# Designing a minibinder for holo-[acyl-carrier-protein] synthase

The target was holo-[acyl-carrier-protein] synthase: MNIFNIGTDLIEVKRIKRIVEKYPAFLKKIYTETEINYCIRKNRVLYECFASRFAAKEAVAKSLGQGIGKNIFFKEINIGNDKDGKPVVSLSGRTLSYAKIHKIKDIILTISSTRSYCVAFATALSE

The starting binder was: MMTEKEKKELEEALKQFREVVKDAKEEGDDVDFVRDFGESLAASFVPPEHYDLAREAFREVFKEVLNE

Predicted starting complex, target first:
């Protein structure tokens, strides 16, 4: 396997908090139902949860060579967790089709955060 | 050519985006983030044949509010 591209994104939690609190229609365009249900259950760290997924989606999109907006869409990137709590990426729709055209086999993701900032780092691996 | 439903959905999204830009401006937040956020979301409100139109509309709203 080869490194296709890498991506990173840094986001202030307060920016995501503003969107989640004031603009619920945009929240539904950014996050999958799975992500919303997961983050809502986080209570004290709910905004950090949403911010980390935002940064992750941006980093994943950049690792695919484009970023969000043309062939790669927020809701088509799902950020889940495995049994150990490690973030796991799954793609759907047009974003999955784009990844298949570029022969992407895996996307590795890591996330780090404080109360104020989240950073995500993603590597897309191709044949 | 956009349908009336597509125009209405885009118009509502642009109204909300205008408020996002106003909030960021008032708070002294990073306007580059808001510009990029809007362009990233624009395609979510229209079918593929109108992506460029939607992005352009979001850019125009951003410029208008930033210059007020």
């Amino acid at each position: 396997m080869n490194i296709f591209n890498i991506g990173t994104d840094l986001i202030e939690v307060k920016r995501i908090k503003r969107i989640v609190e004031k603009y619920p229609a945009f929240l539904k365009k950014i996050y999958t139902e799975t992500e919303i249900n997961y983050c809502i259950r986080k209570n004290r760290v709910l905004y950090e949860c949403f911010a980390s997924r935002f940064a992750a989606k941006e980093a994943v999109a950049k690792s695919l060579g484009q970023g969000i907006g043309k062939n790669i869409f927020f809701k088509e990137i799902n950020i889940g967790n495995d049994k150990d709590g490690k973030p796991v990426v799954s793609l759907s729709g047009r974003t999955l089709s784009y990844a298949k055209i570029h022969k992407i086999k895996d996307i590795i993701l890591t996330i780090s955060s404080t109360r104020s900032y989240c950073v995500a780092f993603a590597t897309a691996l191709s044949e | 050519m956009m349908t009336e439903k597509e125009k209405k959905e885009l118009e509502e999204a642009l109204k909300q985006f205008r408020e996002v830009v106003k909030d960021a401006k008032e708070e002294g937040d990073d306007v580059d983030f808001v510009r990029d956020f809007g362009e990233s979301l624009a395609a979510s409100f229209v079918p593929p044949e109108h992506y460029d139109l939607a992005r352009e509309a979001f850019r125009e709203v951003f410029k208008e509010v930033l210059n007020e």

All structures and binding effects here are model predictions, and experiments might show something different.

## The binder's first helix and adjoining loop

The first variant carried Phe17→Ile/Glu19→Gly/Pro48→Leu. In the starting binder, Glu19 lay against target Tyr23 and made a backbone hydrogen bond to it, while Phe17 and Pro48 only grazed target Phe26 and Arg94, respectively. Predicted affinity fell far below that of the parent, the best design so far. The model found no reliable binding arrangement. Glycine may have loosened the helix, but no single mutation could be blamed.

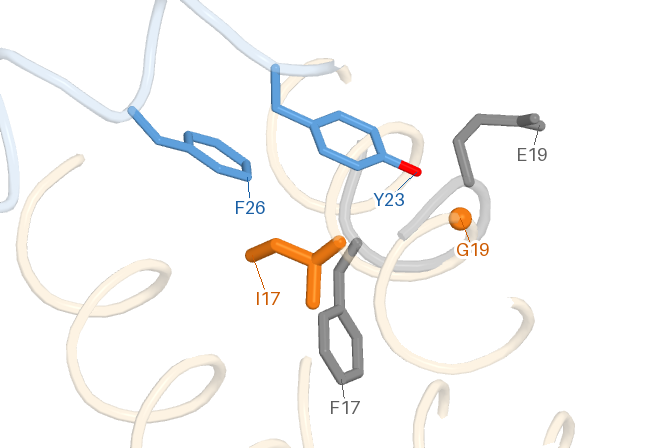
Glu19→Gly and Phe17→Ile near target Tyr23 and Phe26, with old side chains in gray, new ones in orange and target residues in blue. These views use one predicted model apiece and draw its polar contacts as dashes; the text follows the consensus of the predictions, so the two can differ.

Asp29→Tyr replaced a loop residue that formed salt bridges with target Arg15 and Arg18, close to the target's like-charged Glu12. Per the model, it probably lowered affinity. Tyrosine rested against Arg18 and hydrogen-bonded to it, apparently a poor trade for a negative charge between the arginines.

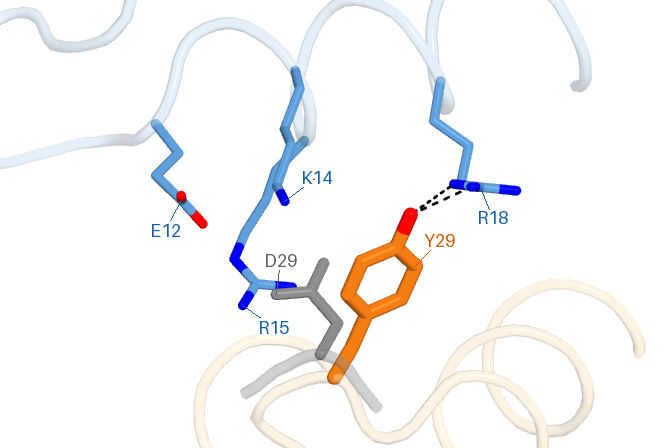
Asp29→Tyr beside target Glu12, Arg15 and Arg18.

## Around the target's Lys29, Phe26 and Tyr23

Ser44→Tyr enlarged a residue that touched target Lys29 and made a backbone hydrogen bond to it. Compared with the parent, this variant showed a large loss of predicted affinity. No dependable complex emerged, perhaps because the site had no room for a ring.

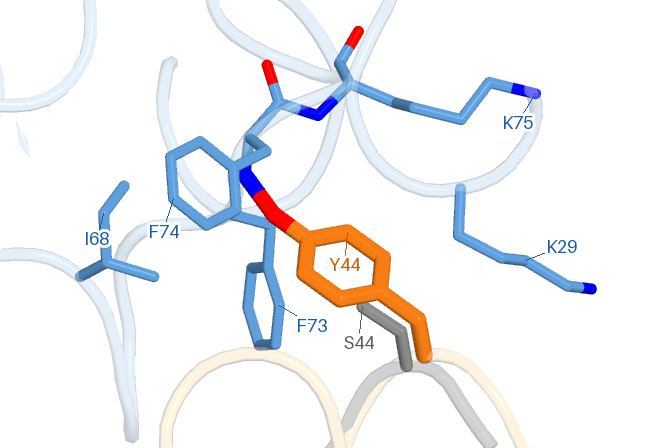
Ser44→Tyr near target Lys29, Phe73 and Phe74.

Phe45→Tyr added a hydroxyl to a ring lying against target Phe26 and Lys29. The change increased computed affinity, and this variant became the parent. Tyr45 kept only the Lys29 contact. Elsewhere, binder Ala43 and Tyr51 reached target Gly69, and Tyr51 met target Lys70, while some contacts with target Lys29, Phe73 and Phe74 disappeared. A more polar ring may suit the lysine's surroundings, though these mixed shifts offered no clear explanation.

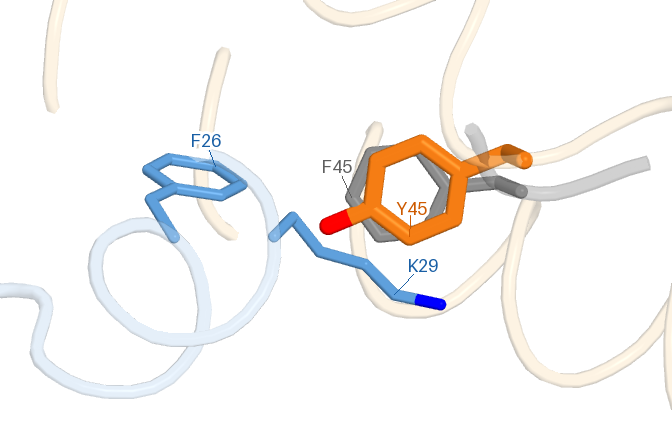
Phe45→Tyr beside target Phe26 and Lys29.

Gln16→Lys put a positive charge where glutamine had touched target Phe26. The variant was predicted to bind less favorably than the parent. Lysine contacted target Ala25 as well as Phe26, but a charge beside these nonpolar residues may have cost more than the added contact returned.

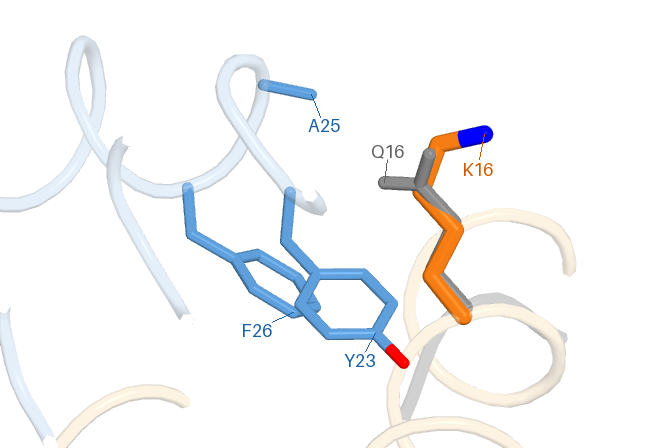
Gln16→Lys near target Tyr23, Ala25 and Phe26.

Val20→Gly removed a side chain nestled against target Tyr23 and Phe26, at a position with a backbone hydrogen bond to Tyr23. Predicted affinity dropped sharply. Glycine hardly reached Tyr23, and binder Glu19 lost its hold on that ring too, suggesting that nonpolar bulk at position 20 anchored this stretch of helix.

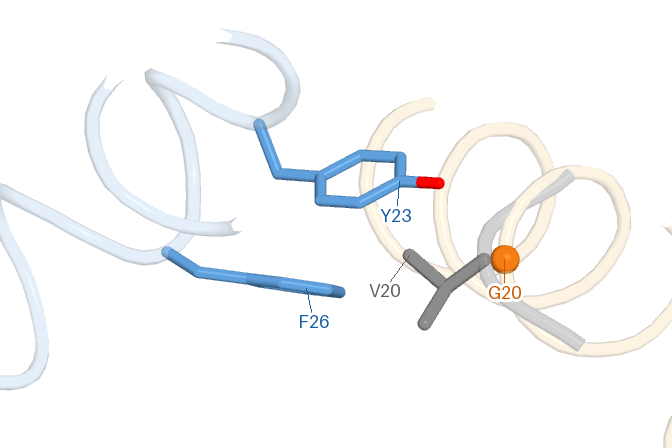
Val20→Gly beside target Tyr23 and Phe26.

Next came Gln16→Phe/Phe37→Tyr/Ala43→Val. Gln16 had touched target Phe26, Ala43 had met target Gly69 and Phe73, and Phe37 had sat among target Ile19, Phe26, Ile30 and Phe54. The model indicated much lower affinity and could not place the binder with confidence. Burying a hydroxyl in that greasy pocket was one plausible cause, although the other mutations could also have been responsible.

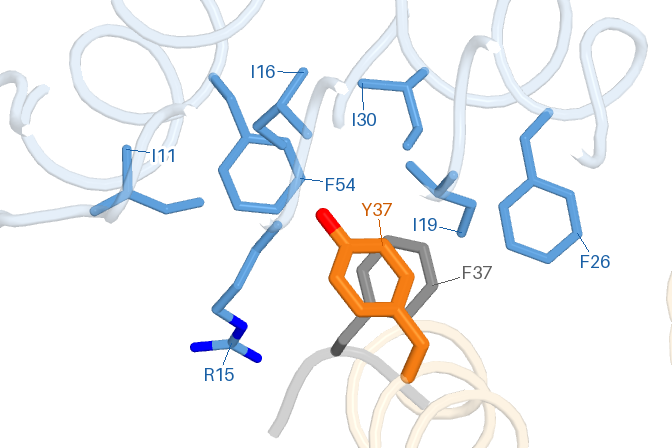
Phe37→Tyr among target Ile19, Phe26, Ile30 and Phe54.

Val20→Leu lengthened the side chain facing target Tyr23 and Phe26. Relative to the parent, the binder gained predicted affinity, and the mutation was carried forward. Leucine preserved valine's contacts and also reached target Arg18. Its longer reach and greater preference for helices probably both helped.

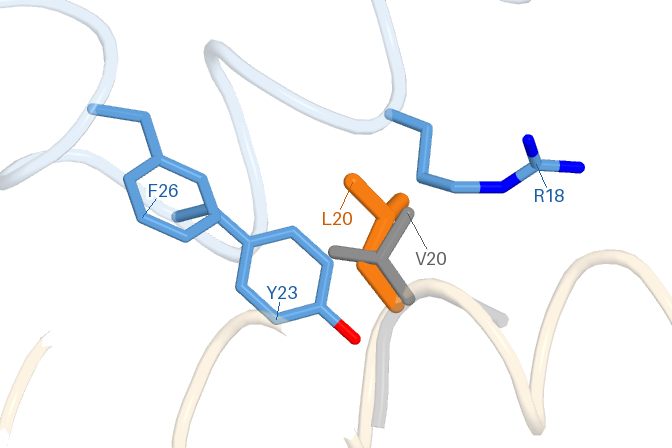
Val20→Leu beside target Arg18, Tyr23 and Phe26.

## The rim and the target's arginine patch

Ala13→Leu/Gln16→Glu/Asp29→Glu altered an alanine that skimmed target Phe26, a glutamine resting on the same ring, and the aspartate paired with target Arg15 and Arg18. Together, the changes greatly decreased modelled affinity. Leu13 pressed against target Ala25, Phe26 and Lys29, Glu16 stayed on Phe26, and Glu29 kept only the Arg18 salt bridge. Binder Ser44 lost its hold on Lys29. Crowding at position 13 or charge at 16 may have contributed.

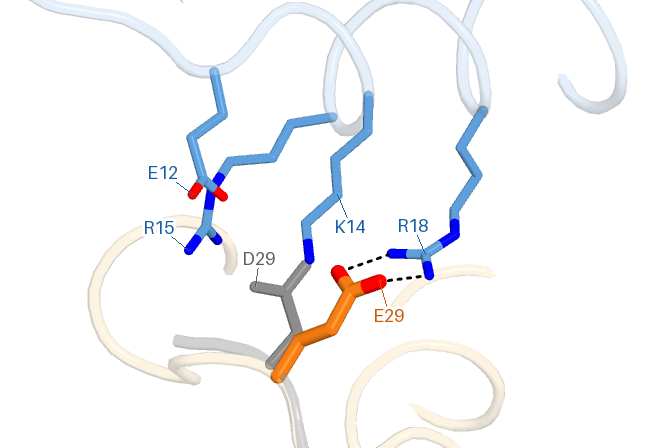
Asp29→Glu near target Glu12, Arg15 and Arg18.

Ala43→Thr changed a residue touching target Gly69 and Phe73. The variant was predicted to bind about as favorably as the parent, which was kept. Threonine hydrogen-bonded to the Gly69 backbone but left Phe73, so gain and loss may have cancelled.

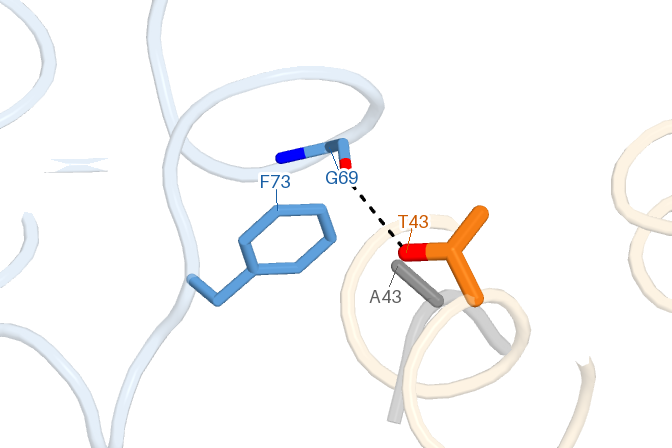
Ala43→Thr beside target Gly69 and Phe73.

Glu39→Lys reversed the charge of a residue with no lasting target contact. Predicted affinity stayed roughly level, and the mutation was not adopted. Lysine found no steady partner either, which probably explained the indifference.

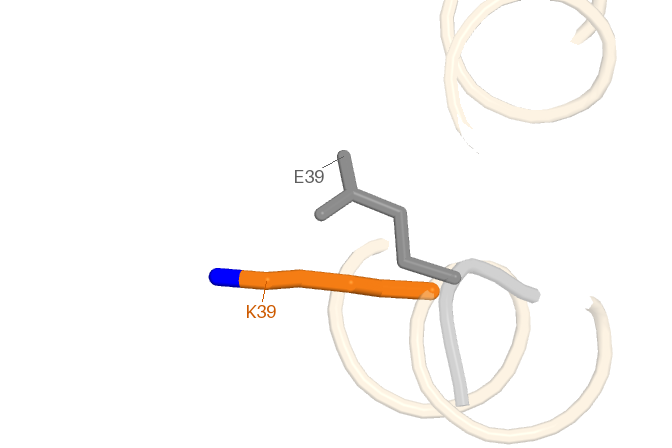
Glu39→Lys, with no target residue near enough to be drawn.

In Leu20→Ala/Glu27→Arg/Phe33→Tyr, the leucine had contacted target Arg18, Tyr23 and Phe26, the glutamate had paired with Arg18, and the phenylalanine had lain against target Ile11, Arg15 and Phe54. According to the model, the combination probably weakened binding. Tyr33 kept those partners, but Ala20 held only Tyr23, and Arg27 brought a like charge next to Arg18. Lost packing and repulsion were both plausible causes.

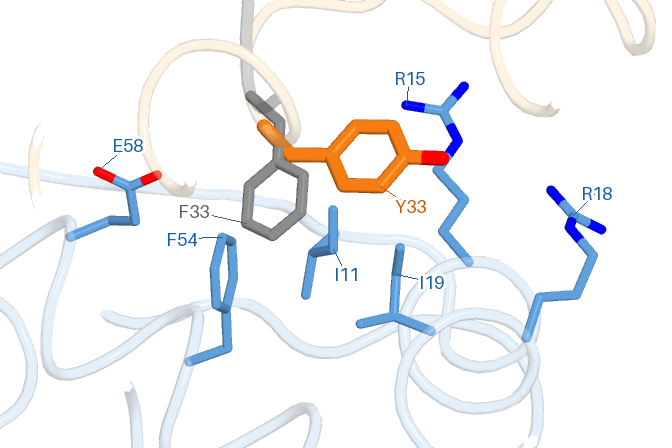
Phe33→Tyr near target Ile11, Arg15 and Phe54, with the old binder laid onto the new pose.

Ala13→Met extended a side chain that only brushed target Phe26. Against the parent, this binder showed a loss of computed affinity. Methionine made contact with target Ala25 and Phe26, so the contacts alone did not explain the decline. Fitting a long, flexible side chain here may have carried its own cost.

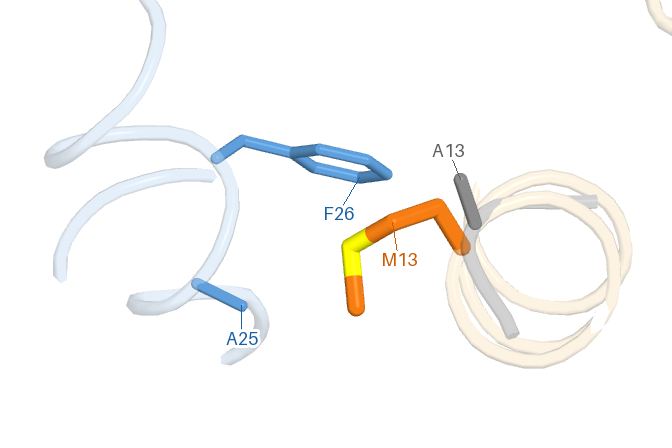
Ala13→Met beside target Ala25 and Phe26.

Glu19→Ala trimmed a residue that leaned on target Tyr23 and made a backbone hydrogen bond to it. The change left expected affinity about the same, and the parent stayed. Alanine preserved both interactions, suggesting that the acid group was dispensable.

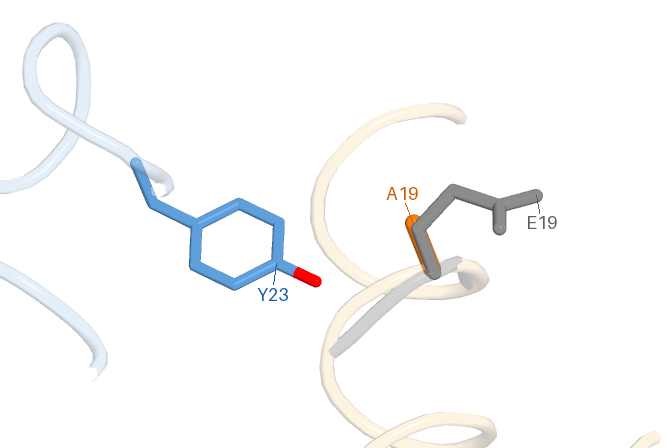
Glu19→Ala beside target Tyr23.

Glu27→Leu replaced a salt-bridge partner of target Arg18. From the simulations, the variant was expected to bind about as well as the parent, and it was not kept. Leucine scarcely met Arg18, while binder Phe33 gained contact with target Ile19. Either that compensated, or this salt bridge contributed little.

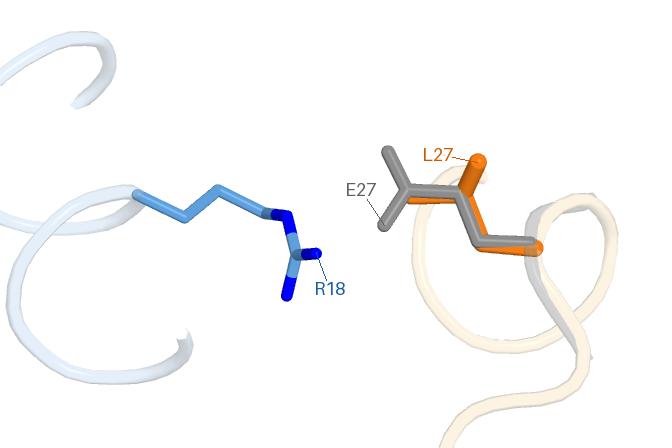
Glu27→Leu beside target Arg18.

Glu27→Asp/Asp29→Glu/Ser40→Val changed two acids paired with target Arg18, the second also with target Arg15, along with a serine touching target Ile68 and Phe74. Predicted affinity improved, making this the new parent. The acids kept their salt bridges, Glu29 also settled against Arg15, and Val40 contacted target Ile30 and Phe74, although binder Leu20 lost target Phe26. Valine plausibly suited its nonpolar neighbors better than serine, but none of these mutations was tested alone.

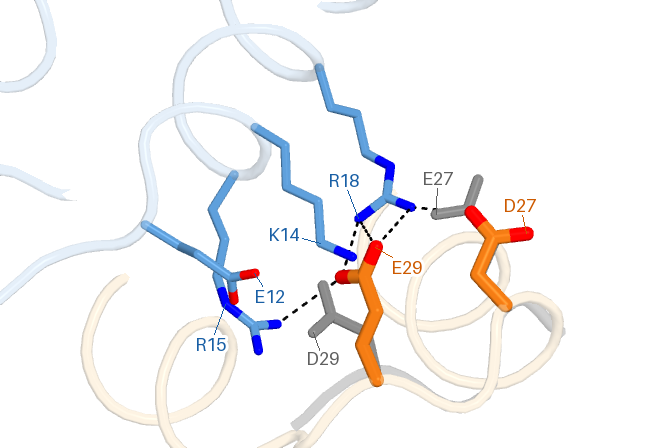
Asp29→Glu and Glu27→Asp near target Arg15 and Arg18.

## The helix facing the target's Tyr23 and Phe26

Lys5→Glu/Leu20→Gln/His50→Asp altered two residues without steady target contacts, plus the leucine lying against target Arg18 and Tyr23. The model pointed to a steep loss of affinity and gave no trustworthy complex. A polar residue at position 20 was the likeliest suspect, though the added negative charge could also have mattered.

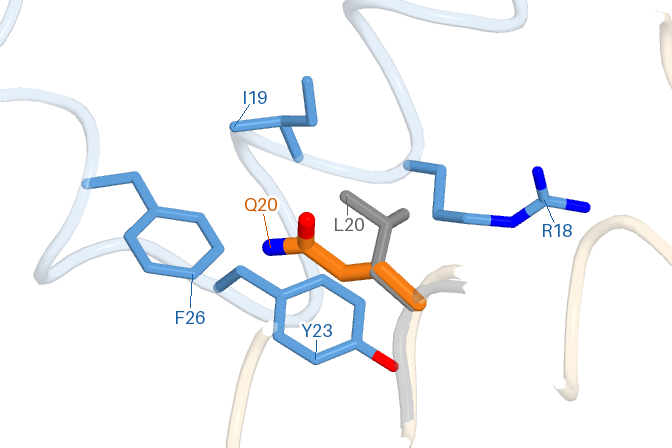
Leu20→Gln near target Arg18, Tyr23 and Phe26, with the variant laid onto the parent's pose.

Ala13→Gly removed the methyl group from a residue at the very edge of target Phe26. Compared with the parent, the binder showed essentially no change in predicted affinity, so alanine stayed. Glycine likewise only grazed Phe26, consistent with a position that tolerates small residues better than large ones.

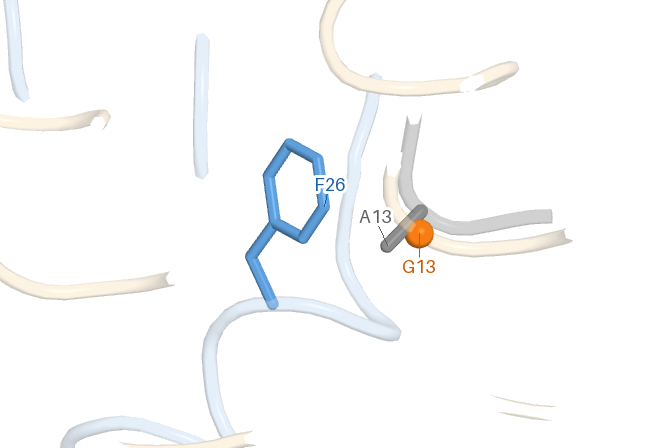
Ala13→Gly beside target Phe26.

## The whole interface

The best design carried Val20→Leu/Glu27→Asp/Asp29→Glu/Ser40→Val/Phe45→Tyr. It had a confidently modelled interface and was predicted to bind far better than the starting binder.

Its sequence was: MMTEKEKKELEEALKQFRELVKDAKEDGEDVDFVRDFGEVLAASYVPPEHYDLAREAFREVFKEVLNE

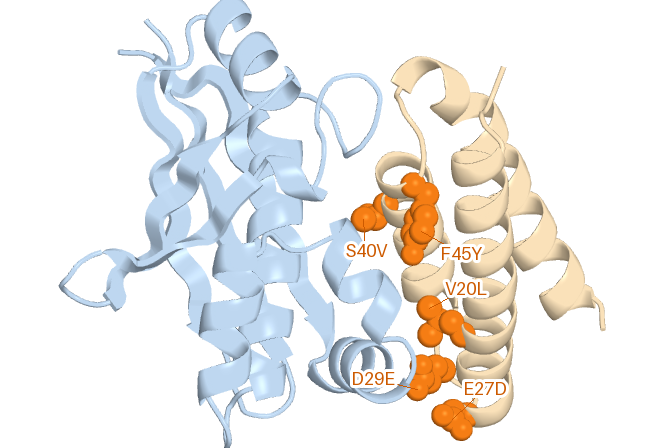
The final complex, with the target in pale blue, the binder in pale orange and side chains that differ from the start as orange spheres.

The predictions favored a nonpolar center, with binder Phe33 and Phe37 covering the target surface around Ile19 and Phe54, Val40 against target Ile30 and Phe74, and Leu41 on target Phe26. The clearest individual gains came from leucine at binder position 20, against target Tyr23, and tyrosine at 45, beside target Lys29. At the rim, the predictions favored acids facing target Arg15, Arg18 and Lys22, notably at binder position 29, while the acid at 27 was replaceable.

The model disfavored glycine at binder position 20, lysine at 16, methionine at 13 and tyrosine at 29 or 44. Positions 13 and 44 fared best when small, whereas 19, 39 and 43 each tolerated a substitution made alone. Extra contact did not by itself improve predicted binding, which seemed to depend on each side chain's size and charge suiting its neighbors.